# A nanobody against a Virgibacillus thioredoxin family protein

The target, a thioredoxin family protein from Virgibacillus: MIHITFYTKAKCSLCDEALSLVELLINDYSCTLEIRDIYSNEEWLEKYHLSIPVISVDGIELNCEQISFESLDATFREAQKKHKA

The starting nanobody: QVQLVESGGGLVQAGGSLRLSCAASGRTDSIKMMGWFRQAPGKERESVAAISRKGNITHYADSVKGRFTISRDNSKNTVYLQMNSLKPEDTAVYYCAAQDRIGPLYPEYVDYWGQGTQVTVSS

In silico complex, binder last:
């Protein structure tokens, strides 16, 4: 099972758009998604506030400049292959 | 038109556990996330936890993660909040909330609110 973490914040349209892309793809794969608001944790805020949204797929991170439908789909497919292999 | 009804609140000693339930009824087809807010006296309402309809997408407030677990029964449109290792600062009215979009429960996105159930944790 793929473990996904999504880092976001309130009032972030780019974050909302990225999460919509994740919603389109996530049910095609065997995975769970944990959403994290970076303002609830000082370590997350320090690490991610300039790069959100950030998605981690089994530890492989994509930041706001890297997230697209195509990059998400490729990343999910690669993670799924590792779990099946 | 969605109605949310909470149950399971009460008084418990610190270190104890409670399980909250929220049953949704009505036109629930559009609901994508359900979960819980809480509001302590004199404080603003804060998000606690949320779960998607399929149960595969979750959010937890940092202050409750590891202690609280959100879950759902897909056949009953019901979500549960298992609250363990309770602390006096968890004392609040807990409100069930639902929204028509995936994501954390933010007050401005919430489409439906429950009436609230009191949780009191004594030292």
């Amino acid at each position: 099972m793929i473990h996904i973490t999504f880092y976001t914040k309130a009032k972030c349209s780019l974050c909302d758009e990225a999460l919509s892309l994740v919603e389109l793809l996530i049910n095609d794969y065997s995975c769970t998604l944990e959403i994290r608001d970076i303002y609830s944790n000082e370590e997350w805020l320090e690490k991610y506030h300039l790069s959100i949204p950030v998605i981690s797929v089994d530890g492989i991170e994509l930041n706001c400049e890297q997230i697209s439908f195509e990059s998400l789909d490729a990343t999910f497919r690669e993670a799924q292959k590792k779990h099946k292999a | 038109q969605v109605q949310l009804v909470e149950s399971g609140g009460g008084l418990v000693q610190a270190g104890g556990s409670l399980r909250l339930s929220c049953a949704a009824s009505g036109r629930t087809d559009s609901i994508k996330m359900m979960g819980w807010f809480r509001q302590a006296p004199g404080k603003e309402r804060e998000s606690v936890a949320a779960i998607s309809r399929k149960g595969n997408i979750t959010h937890y407030a940092d202050s409750v993660k590891g202690r609280f677990t959100i879950s759902r029964d897909n056949s009953k449109n019901t979500v549960y909040l298992q609250m363990n290792s309770l602390k006096p600062e968890d004392t609040a009215v807990y409100y069930c909330a639902a929204q028509d979009r995936i994501g954390p429960l933010y007050p401005e996105y919430v489409d439906y609110w429950g009436q609230g159930t009191q949780v009191t944790v004594s030292s």

The site on the target combines a helical face bearing Asp16, Leu19, Glu23, Ile26 and Asn27, an exposed strand from Cys31 to Asp37, and the neighboring stretch from Thr8 to Lys11. The binder approaches mainly with its CDR2 and CDR3 loops. Residues are numbered sequentially along each chain, not by an antibody scheme, and every swap is in the binder. All structures and binding outcomes here are computational predictions, not measured results.

1. Lys32Tyr changes a CDR1 residue that forms a salt bridge with target Glu23, and Thr58Val a CDR2 residue whose backbone pairs with target Leu33 and Ile35. This variant is predicted to bind far less avidly than the starting design, which is kept. No reliable pose emerges. The lost charge or the lost hydroxyl could be responsible.

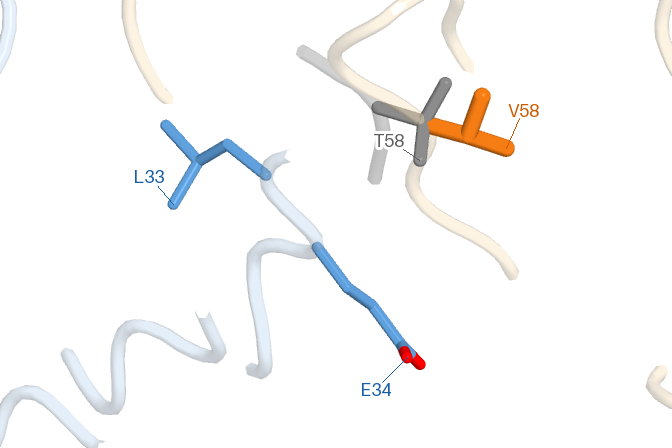
Thr58Val beside target Leu33 and Glu34, with the old side chain gray, the new one orange and target residues blue. Here and below, any dashes link polar atoms that lie close in one sampled model; only those that persist from model to model count as bonds in the text.

2. Ser52Asn alters a CDR2 residue with no steady contact, and Ile102Leu a CDR3 residue resting on target Leu19 and Glu23. Calculations indicate that the pair strongly favors complex formation, and both swaps are carried forward. Asn52 hydrogen-bonds to target Glu23, which loses its salt bridge with binder Lys32, while Leu102 keeps the same neighbors. The longer reach of asparagine and the different branching of leucine may both suit this helix.

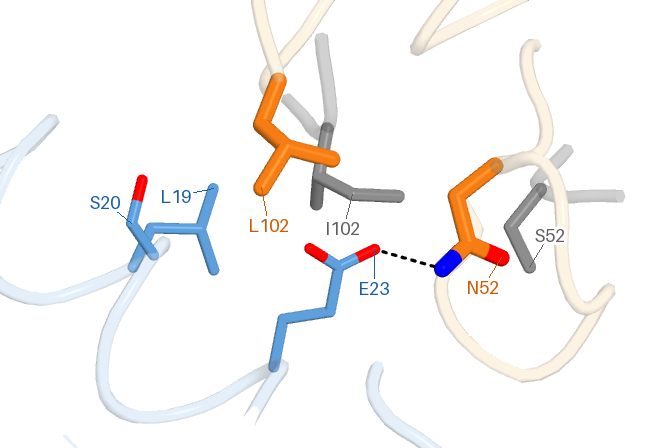
Ile102Leu and Ser52Asn near target Leu19, Ser20 and Glu23.

3. Thr58Asp puts an acid at the strand-pairing position, and Arg101Val removes a CDR3 salt bridge with target Asp16. The prediction: a much worse binder than the best design so far, with no dependable pose. Both swaps make the binder more negative, which plausibly suits this acid-rich site poorly.

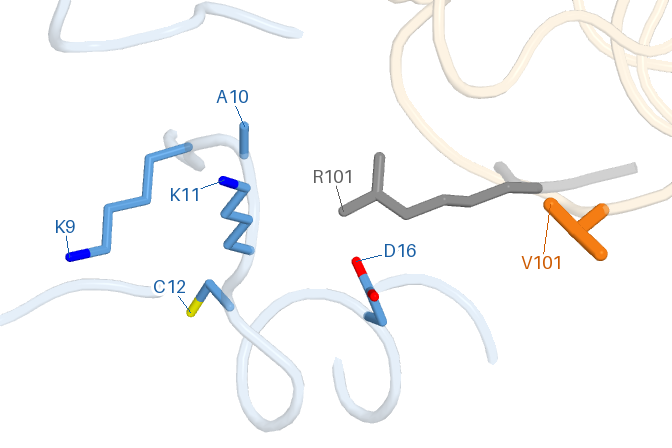
Arg101Val, overlaid on the earlier pose, near target Lys11, Cys12 and Asp16.

4. Asn52Gln lengthens the partner of target Glu23, and Leu102Tyr enlarges the residue on target Leu19 and Glu23. Lys54Phe and Asn56Gly replace CDR2 residues that hydrogen-bond to target Asn27. The variant is expected to bind far less avidly and is set aside. The model cannot place it with confidence, and crowding cannot be separated from the loss of polar groups.

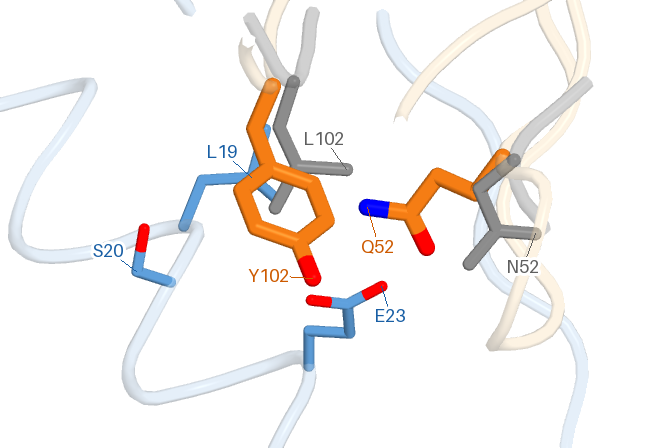
Leu102Tyr and Asn52Gln, overlaid on the earlier pose, near target Leu19, Ser20 and Glu23.

5. Ile57Val shortens a CDR2 side chain nestled among target Glu23, Ile26, Leu33 and Ile35, while Tyr109Asn replaces a CDR3 residue that only grazes target Lys11. Calculations indicate that these swaps strongly disfavor the complex, leaving no settled pose. Position 57 is the likelier cause, since valine would fill less of the hydrophobic groove between helix and strand.

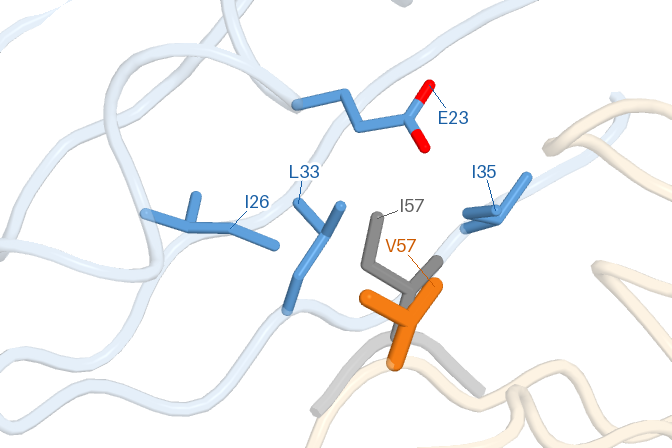
Ile57Val among target Glu23, Ile26, Leu33 and Ile35.

6. Ile57Arg and Leu102Lys put positive charges in the groove and against target Leu19 and Glu23. The expected result: a far worse binder, without a credible pose. Although the acidic Glu23 is near both, the original residues provide nonpolar packing, and burying charges in their place is probably costly.

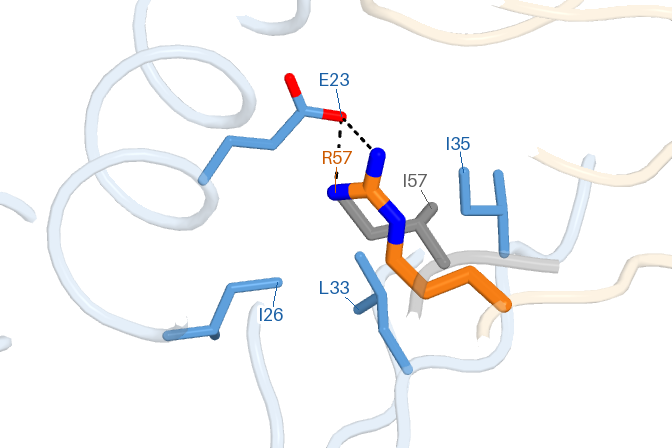
Ile57Arg among target Glu23, Ile26, Leu33 and Ile35.

7. Thr58Leu changes the strand-pairing residue, and Tyr106Arg replaces a CDR3 ring that lies on target Ala10 and Asp37, hydrogen-bonding to the backbone of the first and to the second. This variant is predicted to bind much less avidly. Arg106 forms a salt bridge with target Asp37 and Leu58 touches target Leu33 and Ile35, but the pose shifts. The backbone bond from Leu58 to target Leu33 and the bond from binder Asn52 to target Glu23 are missing, and the new contacts apparently do not compensate.

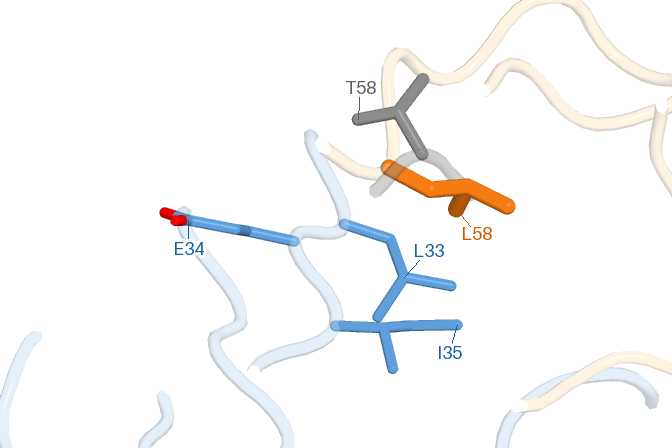
Thr58Leu beside target Leu33, Glu34 and Ile35.

8. Thr58Ile again alters the strand-pairing residue, and Pro104Ile replaces a CDR3 proline lying on target Thr8 and Ile35. Calculations indicate that the pair favors complex formation, and it joins the best design so far. Ile58 preserves the backbone pairing and reaches target Thr32, while Ile104 covers target Ile35 and Asp37. Added nonpolar contact along the strand may explain the gain.

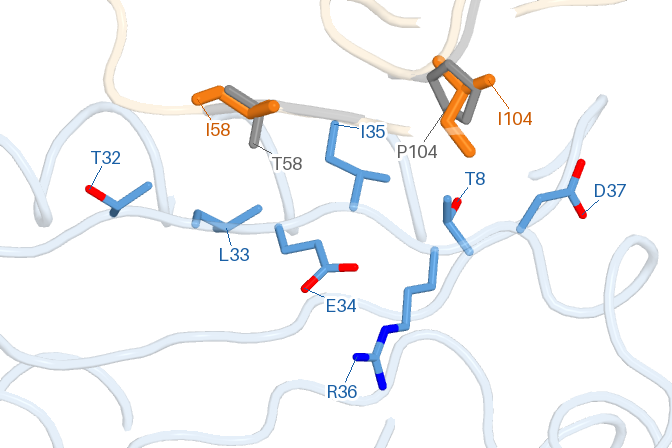
Thr58Ile and Pro104Ile along target Thr32 to Asp37, with Thr8 nearby.

9. Asn52Gly removes the hydrogen bond to target Glu23, Leu102Ile and Ile104Pro restore the original residues on the helix and strand, and Val110Ala trims a CDR3 residue with no steady contact. The forecast: a far worse binder. Gly52 makes no lasting contact, and target Glu23 pairs with binder Lys32 again while losing touch with binder Ile57. The variant probably gives up much of what the earlier swaps gained.

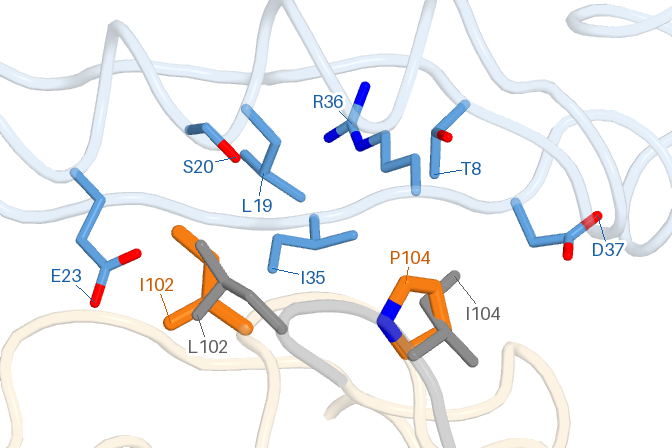
Ile104Pro and Leu102Ile near target Thr8, Leu19, Glu23, Ile35 and Asp37.

10. Asn56Ser shortens a residue that touches target Ile26 and hydrogen-bonds to target Asn27, and Tyr106Lys removes the ring at target Ala10 and Asp37. The variant is expected to bind far less avidly, and no trustworthy pose results. Like arginine, lysine may be a poor substitute for a flat ring with a hydroxyl, though Ser56 could also contribute.

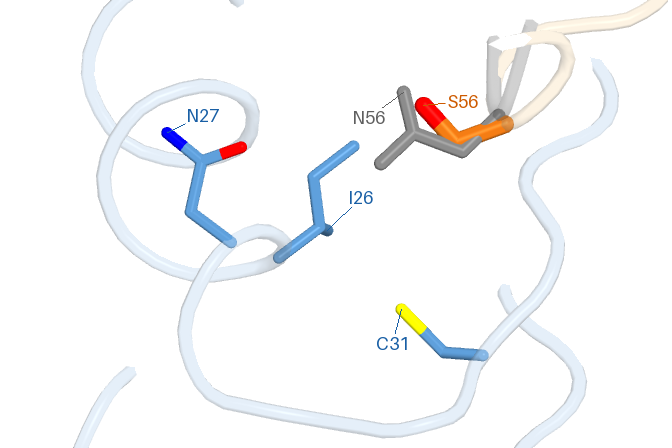
Asn56Ser near target Ile26, Asn27 and Cys31.

11. Ile104Leu reshapes the side chain on target Ile35 and Asp37, and Tyr106Phe removes the hydroxyl from the ring bonded to target Ala10 and Asp37. Calculations indicate that the pair disfavors the complex. Leu104 extends its contacts to target Thr8 and Lys9, while Phe106 still rests on target Ala10 but makes no hydrogen bonds. The missing hydroxyl is a plausible cause, although leucine may share the blame.

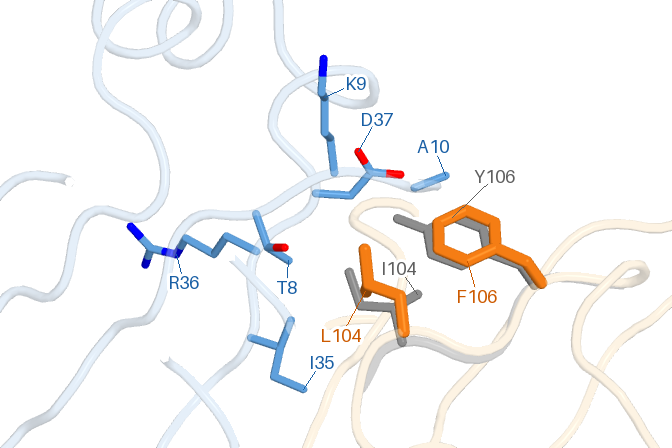
Ile104Leu and Tyr106Phe near target Thr8, Lys9, Ala10, Ile35 and Asp37.

12. Ile58Thr gives up the contact with target Thr32, and Asp100Asn neutralizes a CDR3 residue with no steady contact. Arg101Leu removes the salt bridge with target Asp16, and Tyr109Arg replaces a residue now bonded to the backbone of target Lys11. The prediction: a better binder, and all four swaps are carried forward. Arg109 takes over the salt bridge, Leu101 merely brushes target Asp16, and Thr58 keeps the strand pairing. A better placed arginine and one fewer acid may help, but no swap is tested alone.

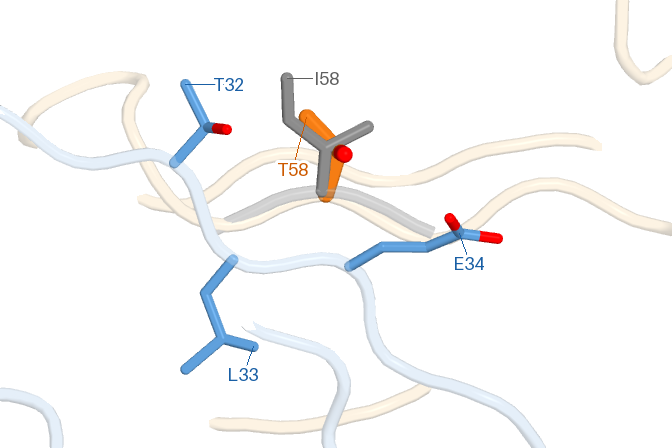
Ile58Thr beside target Thr32, Leu33 and Glu34.

13. Leu102Pro changes the residue on target Leu19 and Glu23, and Ile104Val shortens the one on target Thr8, Ile35 and Asp37. This variant is predicted to bind far less avidly than the best design so far. It has no reliable pose, perhaps because both side chains offer less surface and proline constrains the loop.

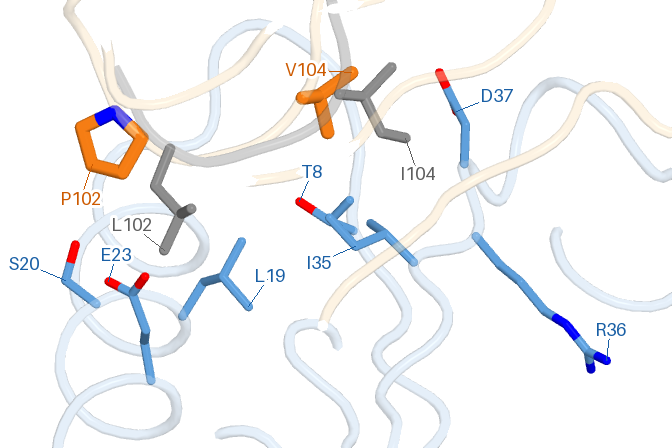
Ile104Val and Leu102Pro, overlaid on the earlier pose, near target Thr8, Leu19, Glu23 and Ile35.

14. Ile57Ser puts a small polar residue in the groove, and Tyr106Phe again removes the hydroxyl near target Ala10 and Asp37. Calculations indicate that the pair strongly disfavors the complex, and no convincing pose is found. Phe106 allows a pose in variant 11, so the underfilled groove is the stronger suspect.

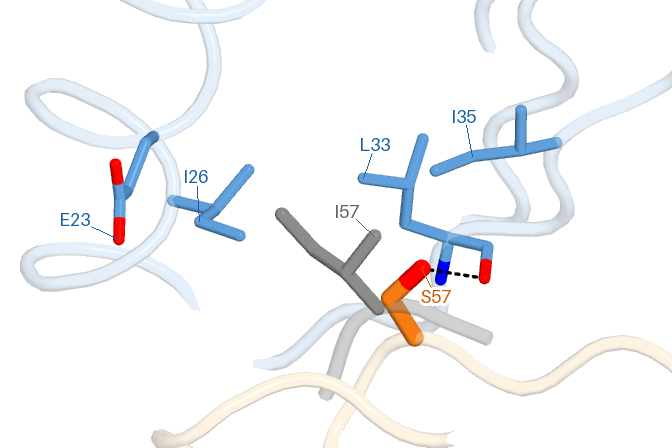
Ile57Ser among target Glu23, Ile26, Leu33 and Ile35.

15. Asn52Gly and Leu102Ile change the residues that respectively bond to target Glu23 and rest on target Leu19 and Glu23. The computed result: a worse binder. Ile102 keeps those neighbors, Gly52 has no steady partner, and binder Lys32 returns to target Glu23. As in variant 9, that salt bridge seems not to make up for losing the asparagine and leucine together.

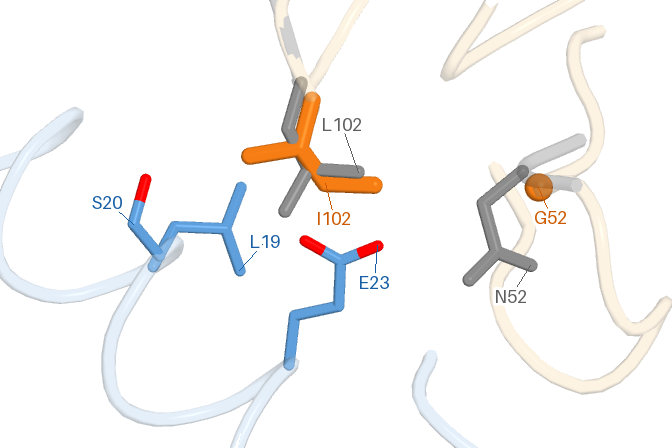
Leu102Ile and Asn52Gly near target Leu19, Ser20 and Glu23.

16. Met33Ile alters a CDR1 residue that skims target Ile35, and Asn56Leu a CDR2 residue whose backbone bonds to target Leu33. Leu102Phe and Ile104Tyr put rings on the target's helix and strand. The variant is expected to bind much less avidly, and its placement is uncertain. The rings may be too bulky, though the other swaps cloud that inference.

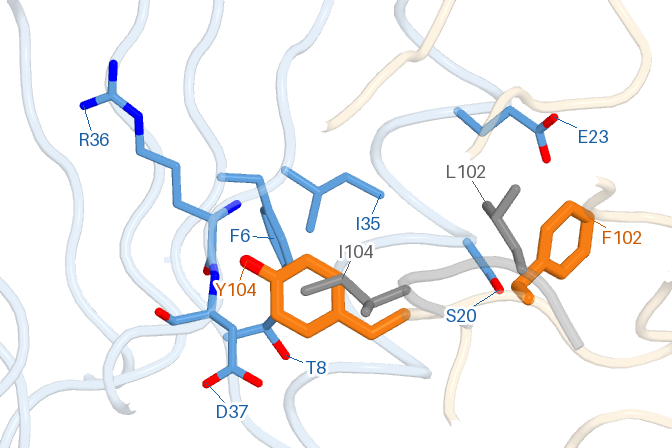
Ile104Tyr and Leu102Phe, overlaid on the earlier pose, near target Thr8, Ser20, Glu23 and Ile35.

17. Ile57Tyr and Ile104Tyr enlarge residues that touch target Ile35, Leu102Ile reshapes the contact with target Leu19, and Tyr106His changes the ring bonded to target Ala10 and Asp37. Calculations indicate that the set strongly disfavors the complex, with no stable placement. Ile102 allows a pose elsewhere, which points toward crowding by the tyrosines or the shorter reach of histidine.

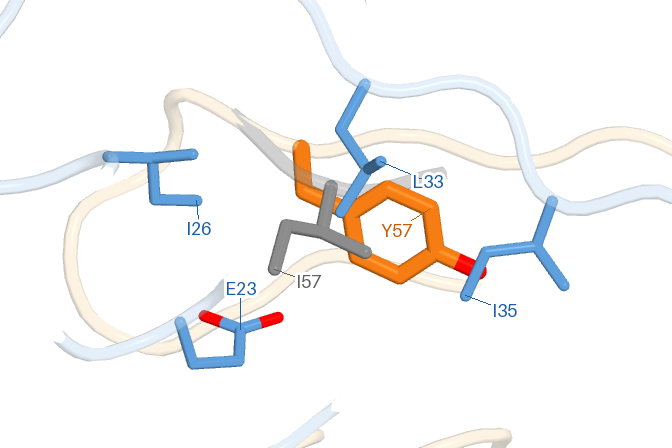
Ile57Tyr among target Glu23, Ile26, Leu33 and Ile35.

18. Ile57Phe puts a ring in the groove, and Thr58Ile changes the residue paired with target Leu33 and Ile35. The prediction: a far worse binder, lacking a dependable pose. Ile58 is accommodated in variant 8, so the likelier explanation is that phenylalanine does not fit, despite being hydrophobic.

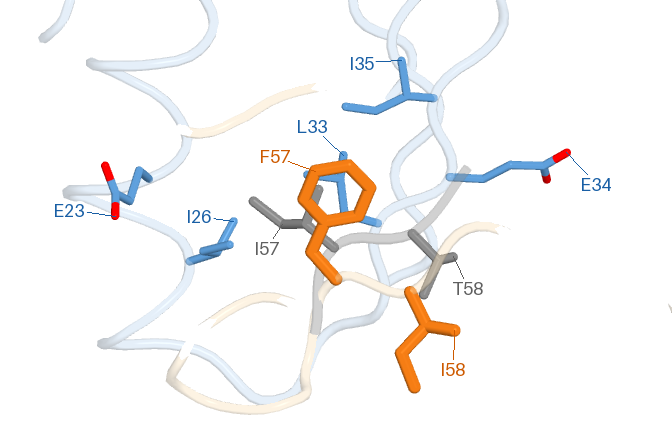
Ile57Phe and Thr58Ile near target Glu23, Ile26, Leu33, Glu34 and Ile35.

19. Ile104Leu alters the residue on target Thr8, Ile35 and Asp37, and Arg109Lys the partner of target Asp16. This variant is predicted to bind less avidly and is not kept. Leu104 also reaches target Lys9, but Lys109 finds no steady partner, and binder Tyr106 loses its hydrogen bonds. Lysine may lack the necessary reach, and leucine may displace the neighboring tyrosine.

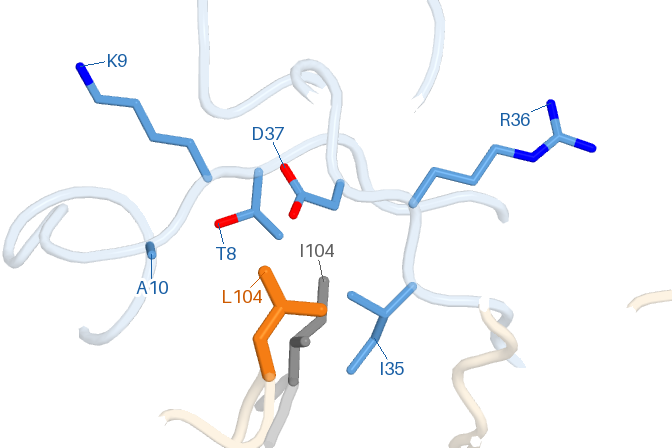
Ile104Leu near target Thr8, Lys9, Ala10, Ile35 and Asp37.

The best design overall is variant 12, which carries Ser52Asn, Asp100Asn, Arg101Leu, Ile102Leu, Pro104Ile and Tyr109Arg. Its interface is modelled with confidence, and it is predicted to bind far better than the starting design.

Its sequence: QVQLVESGGGLVQAGGSLRLSCAASGRTDSIKMMGWFRQAPGKERESVAAINRKGNITHYADSVKGRFTISRDNSKNTVYLQMNSLKPEDTAVYYCAAQNLLGILYPERVDYWGQGTQVTVSS

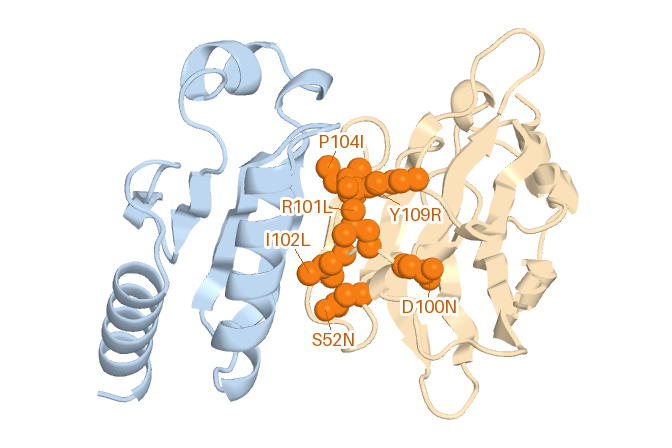
The final complex, with the target pale blue, the binder pale orange and side chains that differ from the start as orange spheres.

The predictions favor a binder whose CDR2 backbone, at positions 56 and 58, pairs with target Leu33 and Ile35, with threonine or isoleucine at 58. Around that pairing they favor medium-sized aliphatic side chains: Ile57 in the groove between helix and strand, Leu102 on target Leu19 and Glu23, and Ile104 on target Thr8, Ile35 and Asp37. The preferred polar partners are Asn52 for target Glu23, Tyr106 with its hydroxyl for target Ala10 and Asp37, and Arg109 for target Asp16. Binder His59 on target Ile35 and the salt bridge from binder Lys65 to target Glu34 persist but are untested.

Because every variant combines swaps, these preferences are inferences. The predictions argue against rings or smaller residues at binder positions 57, 102 and 104, against charges at 57 and 102, and against trading Tyr106 for a basic residue merely because a target acid lies nearby.